# A nanobody against an ArnR1-like winged helix-turn-helix protein

The target is an archaeal ArnR1-like winged helix-turn-helix domain-containing protein.

Target sequence: MKARRVERRSQIKIIADILDAIVKVGDARVTYILTAANLSYDRLQRYLNLLLRQGLILERVENDVKIYSITKKGLDFLREFKRIEEFAKAFGIPV

Starting nanobody, numbered sequentially along the chain: QLQLVESGGGLVQAGGSLRLSCTASGSTILMGWFRQGPGKEREFVAYIFVRFGLTYYADSVKGRFTISRDNAKNTLYLQMNSLKSEDTAVYYCAAIGRGGSGPLVWGKGTRVTVSS

Computed backbone of the complex, before any changes:
């Protein structure tokens, strides 16, 4: 019997991990988010583009470096996700 | 208090399709479907993260079932295609209300019977 690997997170969990990383430092560079959210560069860029389009994060450039910050909508995502995660854990359902 | 009302259950032939509906009386964070087959424990089917429209499916229904929501009507749908006898169950709507720390709320269920 093969042990189940928890290497594939849901899209919802990946989004939450990216937002948590940004919140933790306030303004985040790509290299920090890569490590904190455990993503490849290509996958992170895809998610960053999605989060920008959905209004969950903002991007600015300081000294030729891209910086990401969370919006109110992004904080709302995290708040609601944590409610879902708590209930999912209590009822044995996946997130 | 948040209340959930399911409809759309019935008898359908294997390979057929059926759409379930669930209307919520109030604002929700999460809505989803669970099912309980004869002699089995209740199992997860699918849910939707309401505000953001993100969905998640149990492996047993992935590709055959589609969860969706009409936000204006506060109504959750489950489109069930390519039905199998193993899908025979009472299907329950479930939700987390937006207000407070309220628990997961359950509907009364709607019966789906898949005949061969």
């Amino acid at each position: 019997m093969k042990a189940r690997r928890v290497e594939r997170r849901s899209q919802i969990k990946i989004i939450a991990d990216i937002l948590d990383a940004i919140v933790k430092v306030g303004d985040a560079r790509v290299t920090y988010i890569l490590t904190a959210a455990n993503l490849s560069y290509d996958r992170l860029q895809r998610y960053l583009n999605l989060l920008l389009r959905q209004g969950l994060i903002l991007e600015r450039v300081e000294n030729d470096v891209k910086i990401y910050s969370i919006t109110k909508k992004g904080l709302d995502f995290l708040r609601e996700f944590k409610r879902i995660e708590e209930f999912a854990k209590a009822f044995g359902i996946p997130v | 208090q948040l209340q959930l009302v399911e409809s759309g259950g019935g008898l359908v032939q294997a390979g057929g399709s059926l759409r379930l509906s669930c209307t919520a009386s109030g604002s929700t964070i999460l809505m989803g479907w669970f099912r309980q087959g004869p002699g089995k424990e209740r199992e997860f089917v699918a849910y939707i993260f309401v505000r953001f429209g993100l969905t998640y499916y149990a492996d047993s229904v992935k590709g055959r079932f589609t969860i969706s929501r009409d936000n204006a009507k506060n109504t959750l749908y489950l489109q069930m295609n390519s039905l199998k006898s193993e899908d025979t169950a009472v299907y329950y709507c479930a939700a987390i209300g937006r207000g407070g720390s309220g628990p997961l709320v359950w509907g009364k269920g709607t019966r789906v019977t898949v005949s061969s």

All structures and binding effects here are computed predictions, not measurements.

## The binder loops and the target helix around Glu80

Problem: How does F49W/R51N/G100D compare with the starting design, the first template?

Solution: Predicted affinity is essentially unchanged, so the template stays. In the binder's CDR2 loop, Trp49 keeps the phenylalanine's contacts and adds a hydrogen bond to target Glu80. Asn51 trades salt bridges with target Asp76 and Glu80 for a hydrogen bond to Glu80, while CDR3's Asp100 retains a backbone bond to target Arg83. Gains and losses may cancel.

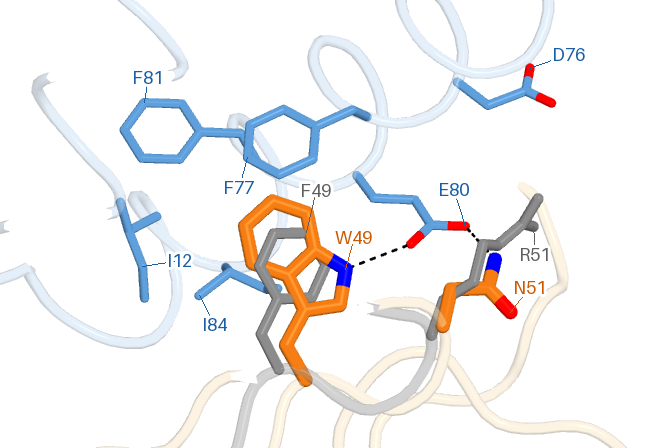
F49W/R51N, with old side chains gray, new ones orange and target residues, including Asp76 and Glu80, blue. In every panel, a dashed line is a polar contact in that particular model; only those that persist from model to model count as bonds in the text.

Problem: What does R98H/G100A do in CDR3?

Solution: It is predicted to be neutral. His98 gives up the salt bridge to target Glu80, and Ala100 loses the backbone bond to target Arg83, suggesting that neither link is essential.

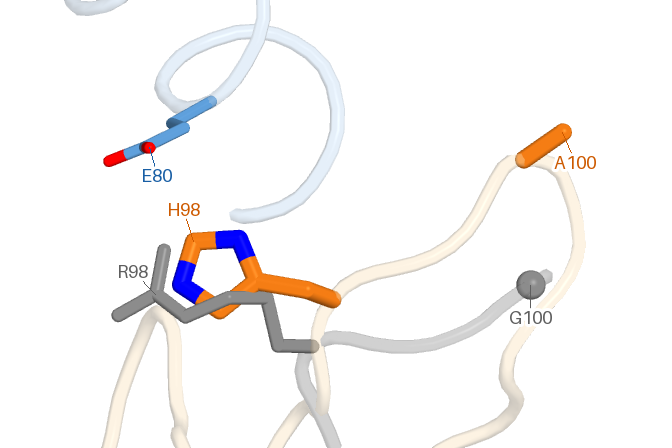
R98H/G100A beside target Glu80.

Problem: How does I29V/R98L/G102A fare?

Solution: Predicted affinity falls steeply, and no reliable complex emerges. In the template, CDR1's Ile29 lies against target Glu80, Arg83 and Ile84. Since binder position 98 has tolerated histidine, shortening Ile29 is a plausible cause, though no replacement is isolated.

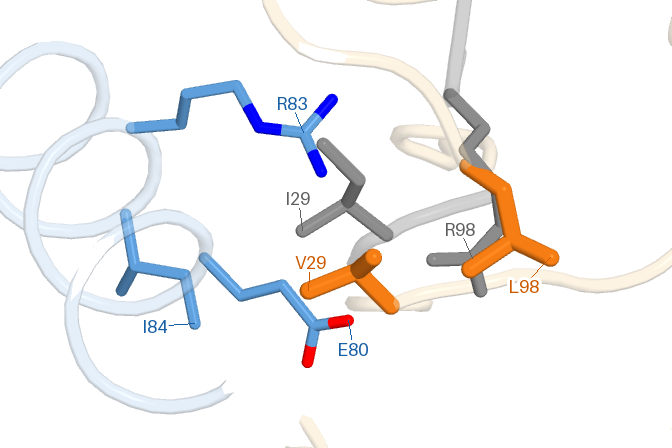
I29V/R98L with target Glu80, Arg83 and Ile84.

Problem: What follows from I29T/F49H?

Solution: The variant comes out far behind in the prediction, with its placement uncertain. Binder Phe49 normally sits among target Ile12, Phe77, Glu80, Phe81 and Ile84. This largely oily patch probably suits the more polar threonine and histidine poorly.

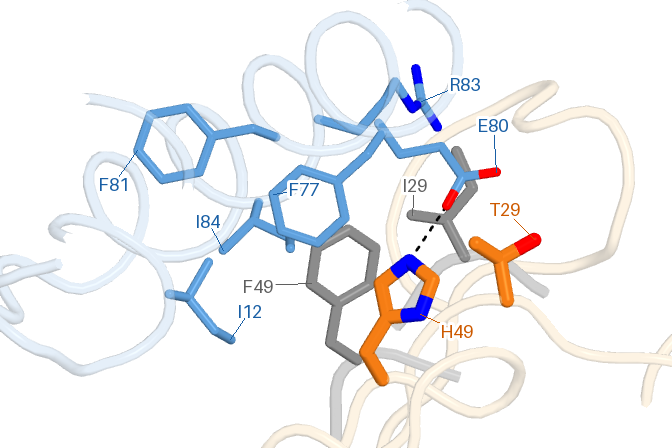
I29T/F49H near target Phe77, Phe81 and Ile84.

Problem: Does F52K/I96W help or hurt?

Solution: It is predicted to be strongly deleterious and lacks a dependable pose. The template's Phe52 meets target Leu56, Lys73 and Phe77, and its Ile96 meets target Arg83 and Phe87. The new lysine may repel Lys73, or tryptophan may crowd the helix.

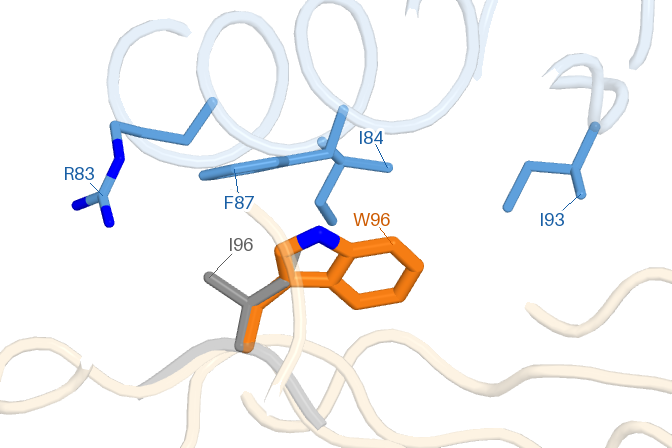
I96W laid onto the template's pose, near target Arg83, Ile84 and Phe87.

## CDR2, its flanks and the surface around target Ile12

Problem: What does F49L do alone?

Solution: Predicted affinity falls. Of the ring's target partners, leucine keeps only Ile84, although binder Tyr47 gains contact with target Ile93. Hydrophobicity alone seems insufficient without an aromatic ring's reach.

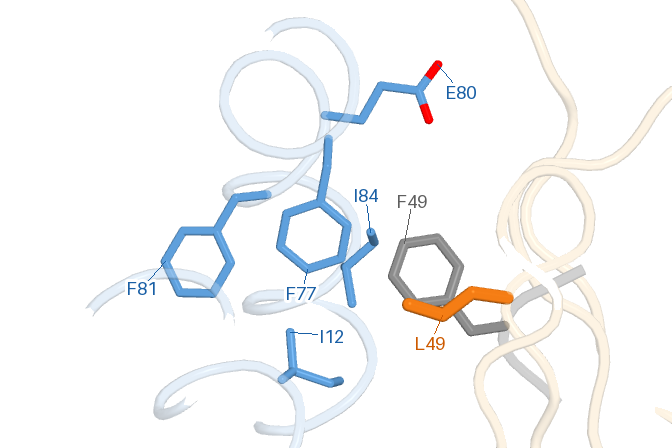
F49L among target Ile12, Phe77, Phe81 and Ile84.

Problem: Where does Y47I/Y56F/G100E land?

Solution: It underperforms heavily in silico and cannot be placed reliably. In the template, binder Tyr56 rests against target Ser10 and Pro94, while binder Tyr47 grazes target Ile12, Pro94 and Val95. The lost hydroxyl, lost ring or added charge could each matter.

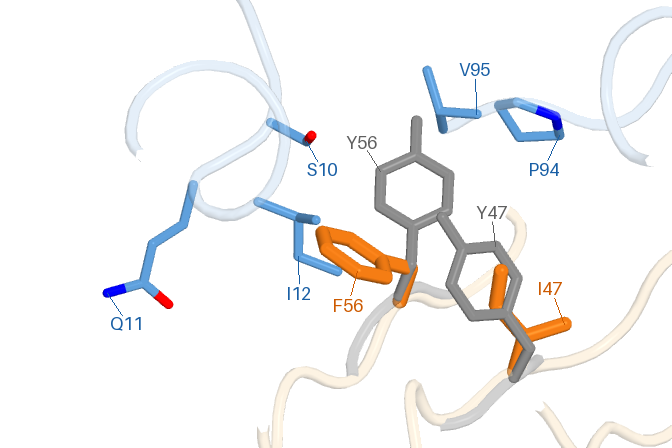
Y47I/Y56F laid onto the template's pose, near target Ser10, Ile12 and Pro94.

Problem: What is the effect of L54F?

Solution: Predicted affinity rises, and this variant becomes the template. Leucine touches target Ile12 and Phe77; the ring also reaches target Gln11, Ile15, Leu50 and Gln54, apparently filling the space between helices better. Binder Phe52 gains a backbone hydrogen bond to target Gln54, while binder Arg51 loses its bridge to target Glu80.

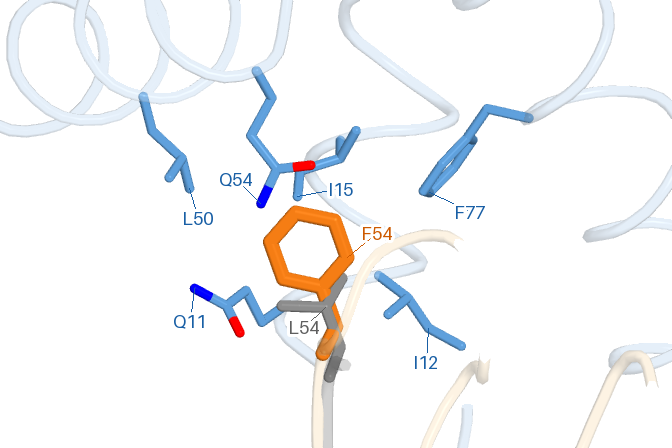
L54F among target Gln11, Ile12, Ile15, Leu50, Gln54 and Phe77.

## CDR1, CDR3 and the target helix around Ile84

Problem: How does the template respond to I29E?

Solution: Predicted affinity drops sharply, leaving no trustworthy pose. Glutamate would replace nonpolar contact with target Ile84 and put a negative charge beside target Glu80, probably an unfavorable combination.

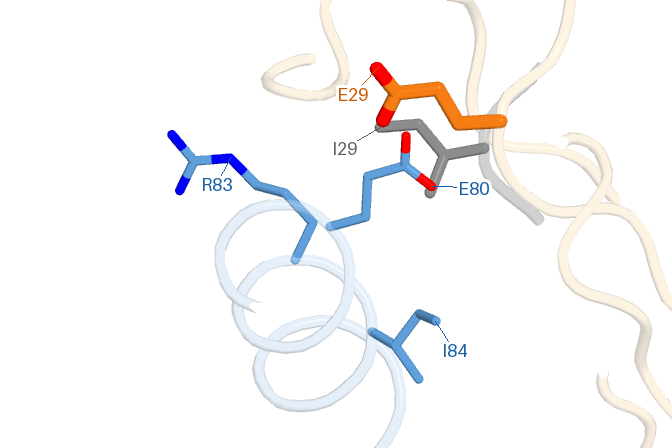
I29E facing target Glu80, Arg83 and Ile84.

Problem: What comes of T28S/L104A?

Solution: It comes out ahead in the prediction and is carried forward. Binder residue 28 has no lasting target contact in either form, and Ala104 keeps target Phe87 but loses Phe91. The contacts do not explain the gain.

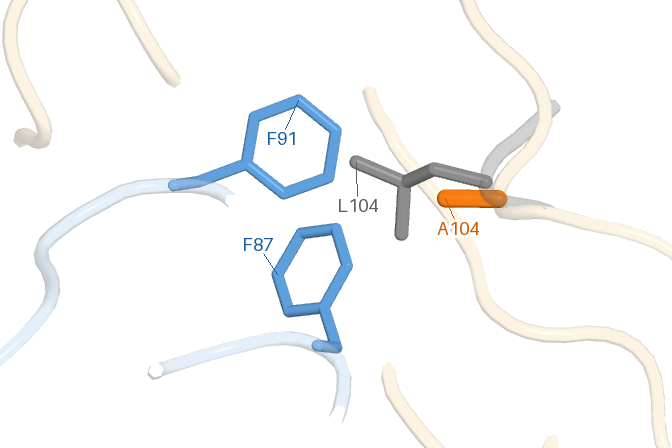
L104A beside target Phe87 and Phe91.

## CDR2 and CDR3 across the target's helices

Problem: How does F54L/S101P compare with this template?

Solution: It trails far behind in the prediction. Leu54 retreats to target Ile12 and Phe77, and binder Phe52 loses its bond to target Gln54. Removing the ring is the likely cost, though Pro101, which only skims target Arg83, could also distort CDR3.

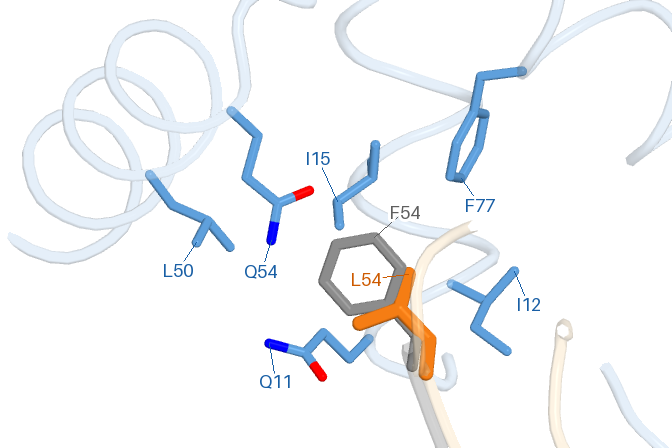
F54L with target Ile12, Gln54 and Phe77.

Problem: What about S28T/F49L/F54L?

Solution: The combination is predicted to be highly deleterious. Leu49 loses target Glu80 and Phe81, Leu54 holds only target Ile15 and Leu50, and Thr28 makes no stable contact. This agrees with the single replacements, which favor phenylalanine at both 49 and 54.

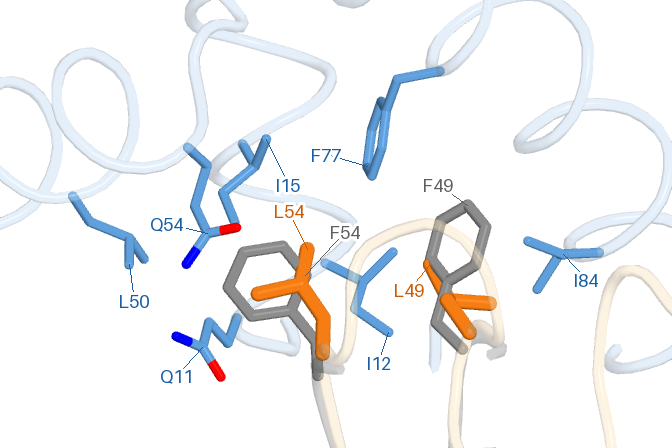
F49L/F54L among target Ile12, Ile15, Leu50, Phe77 and Ile84.

Problem: How does I96F/R98Q perform?

Solution: It underperforms by a wide margin in silico. Phe96 keeps target Phe87 but loses Arg83 and Ile84, Gln98 forfeits the bridge to target Glu80, and binder Gly97 loses its backbone bond to target Arg83. Given the neutral variant containing R98H, a poor fit at 96 seems the likelier cause.

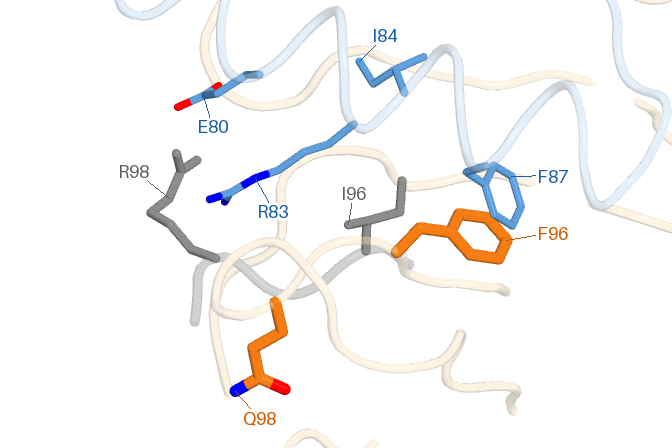
I96F/R98Q along target Glu80, Arg83, Ile84 and Phe87.

Problem: What results from F54L/P103T/A104L?

Solution: Predicted affinity falls a long way. Leu54 loses target Gln11, Leu50 and Gln54, Leu104 meets target Phe91 instead of Phe87, and Thr103 finds no steady partner. Binder Ile96 and Gly97 also lose their links to target Arg83, so both loops may contribute.

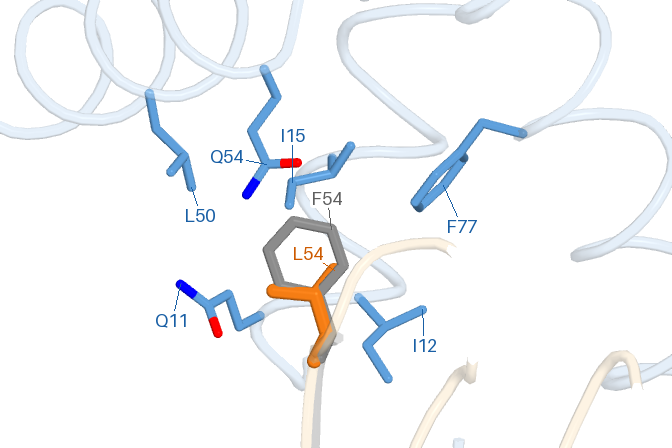
F54L near target Gln11, Leu50 and Gln54.

## The loops around target Phe87

Problem: What does L30I/G97I/G102S do?

Solution: It is predicted to be severely deleterious. The replaced positions keep their target contacts: Ile30 with Ile84 and Phe87, the others with Arg83. However, binder Ile29 and Ile96 both lose target Ile84, and Ile96 also loses Arg83. The new branched side chains may displace their neighbors, outweighing contacts gained elsewhere.

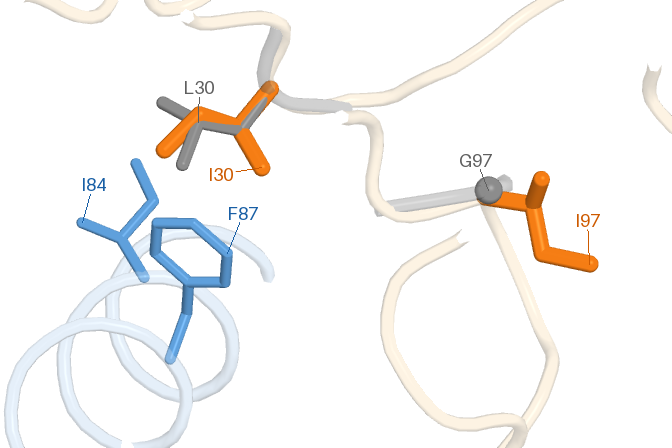
L30I/G97I beside target Ile84 and Phe87.

Problem: How does G97P/S101V/P103I fare?

Solution: It outperforms the template in silico and replaces it. Ile103 reaches target Phe87 and Ala90, where proline has no steady contact, and binder Ala104 gains target Phe91. Pro97 preserves the backbone bond to target Arg83 and may stiffen the loop, while Val101 makes no lasting contact. The added hydrophobic coverage plausibly helps, but no replacement can be credited alone.

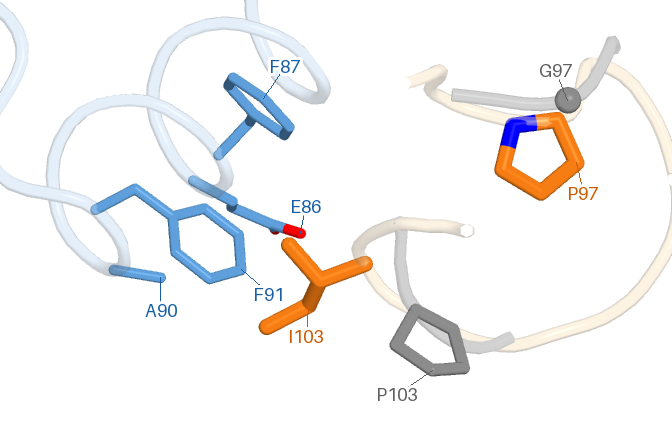
G97P/P103I near target Phe87, Ala90 and Phe91.

## The whole interface

The best design carries T28S/L54F/G97P/S101V/P103I/L104A. It comes out far ahead of the start in the prediction, with a confidently modelled interface.

Final sequence: QLQLVESGGGLVQAGGSLRLSCTASGSSILMGWFRQGPGKEREFVAYIFVRFGFTYYADSVKGRFTISRDNAKNTLYLQMNSLKSEDTAVYYCAAIPRGGVGIAVWGKGTRVTVSS

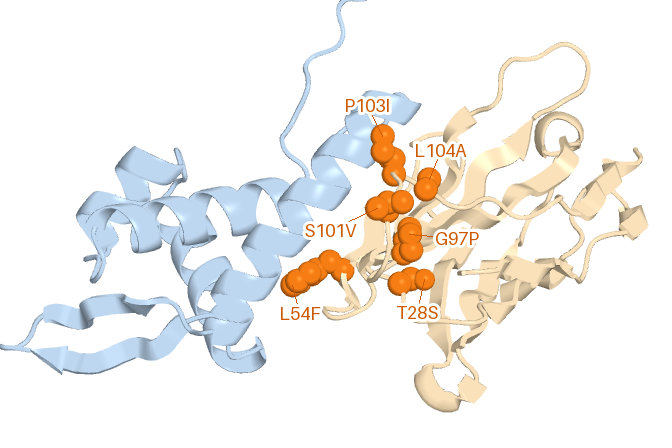
The final complex, with the target pale blue, the binder pale orange and side chains that differ from the start as orange spheres.

The predictions favor broad hydrophobic coverage of the target's helices. The clearest evidence supports aromatic rings at binder positions 49 and 54, which share target Ile12 and Phe77, with binder Phe52 alongside. Isoleucines at binder positions 29 and 96 appear to suit the surface around target Arg83 and Ile84, and binder Ile103 and Ala104 extend coverage over target Phe87, Ala90 and Phe91. The salt bridges from binder Arg51 and Arg98 seem more negotiable.

The predictions disfavor leucine at 49 or 54 and glutamate at 29. Less certainly, because the evidence comes from combined replacements, they also argue against smaller side chains at 29, lysine at 52 and bulky aromatics at 96.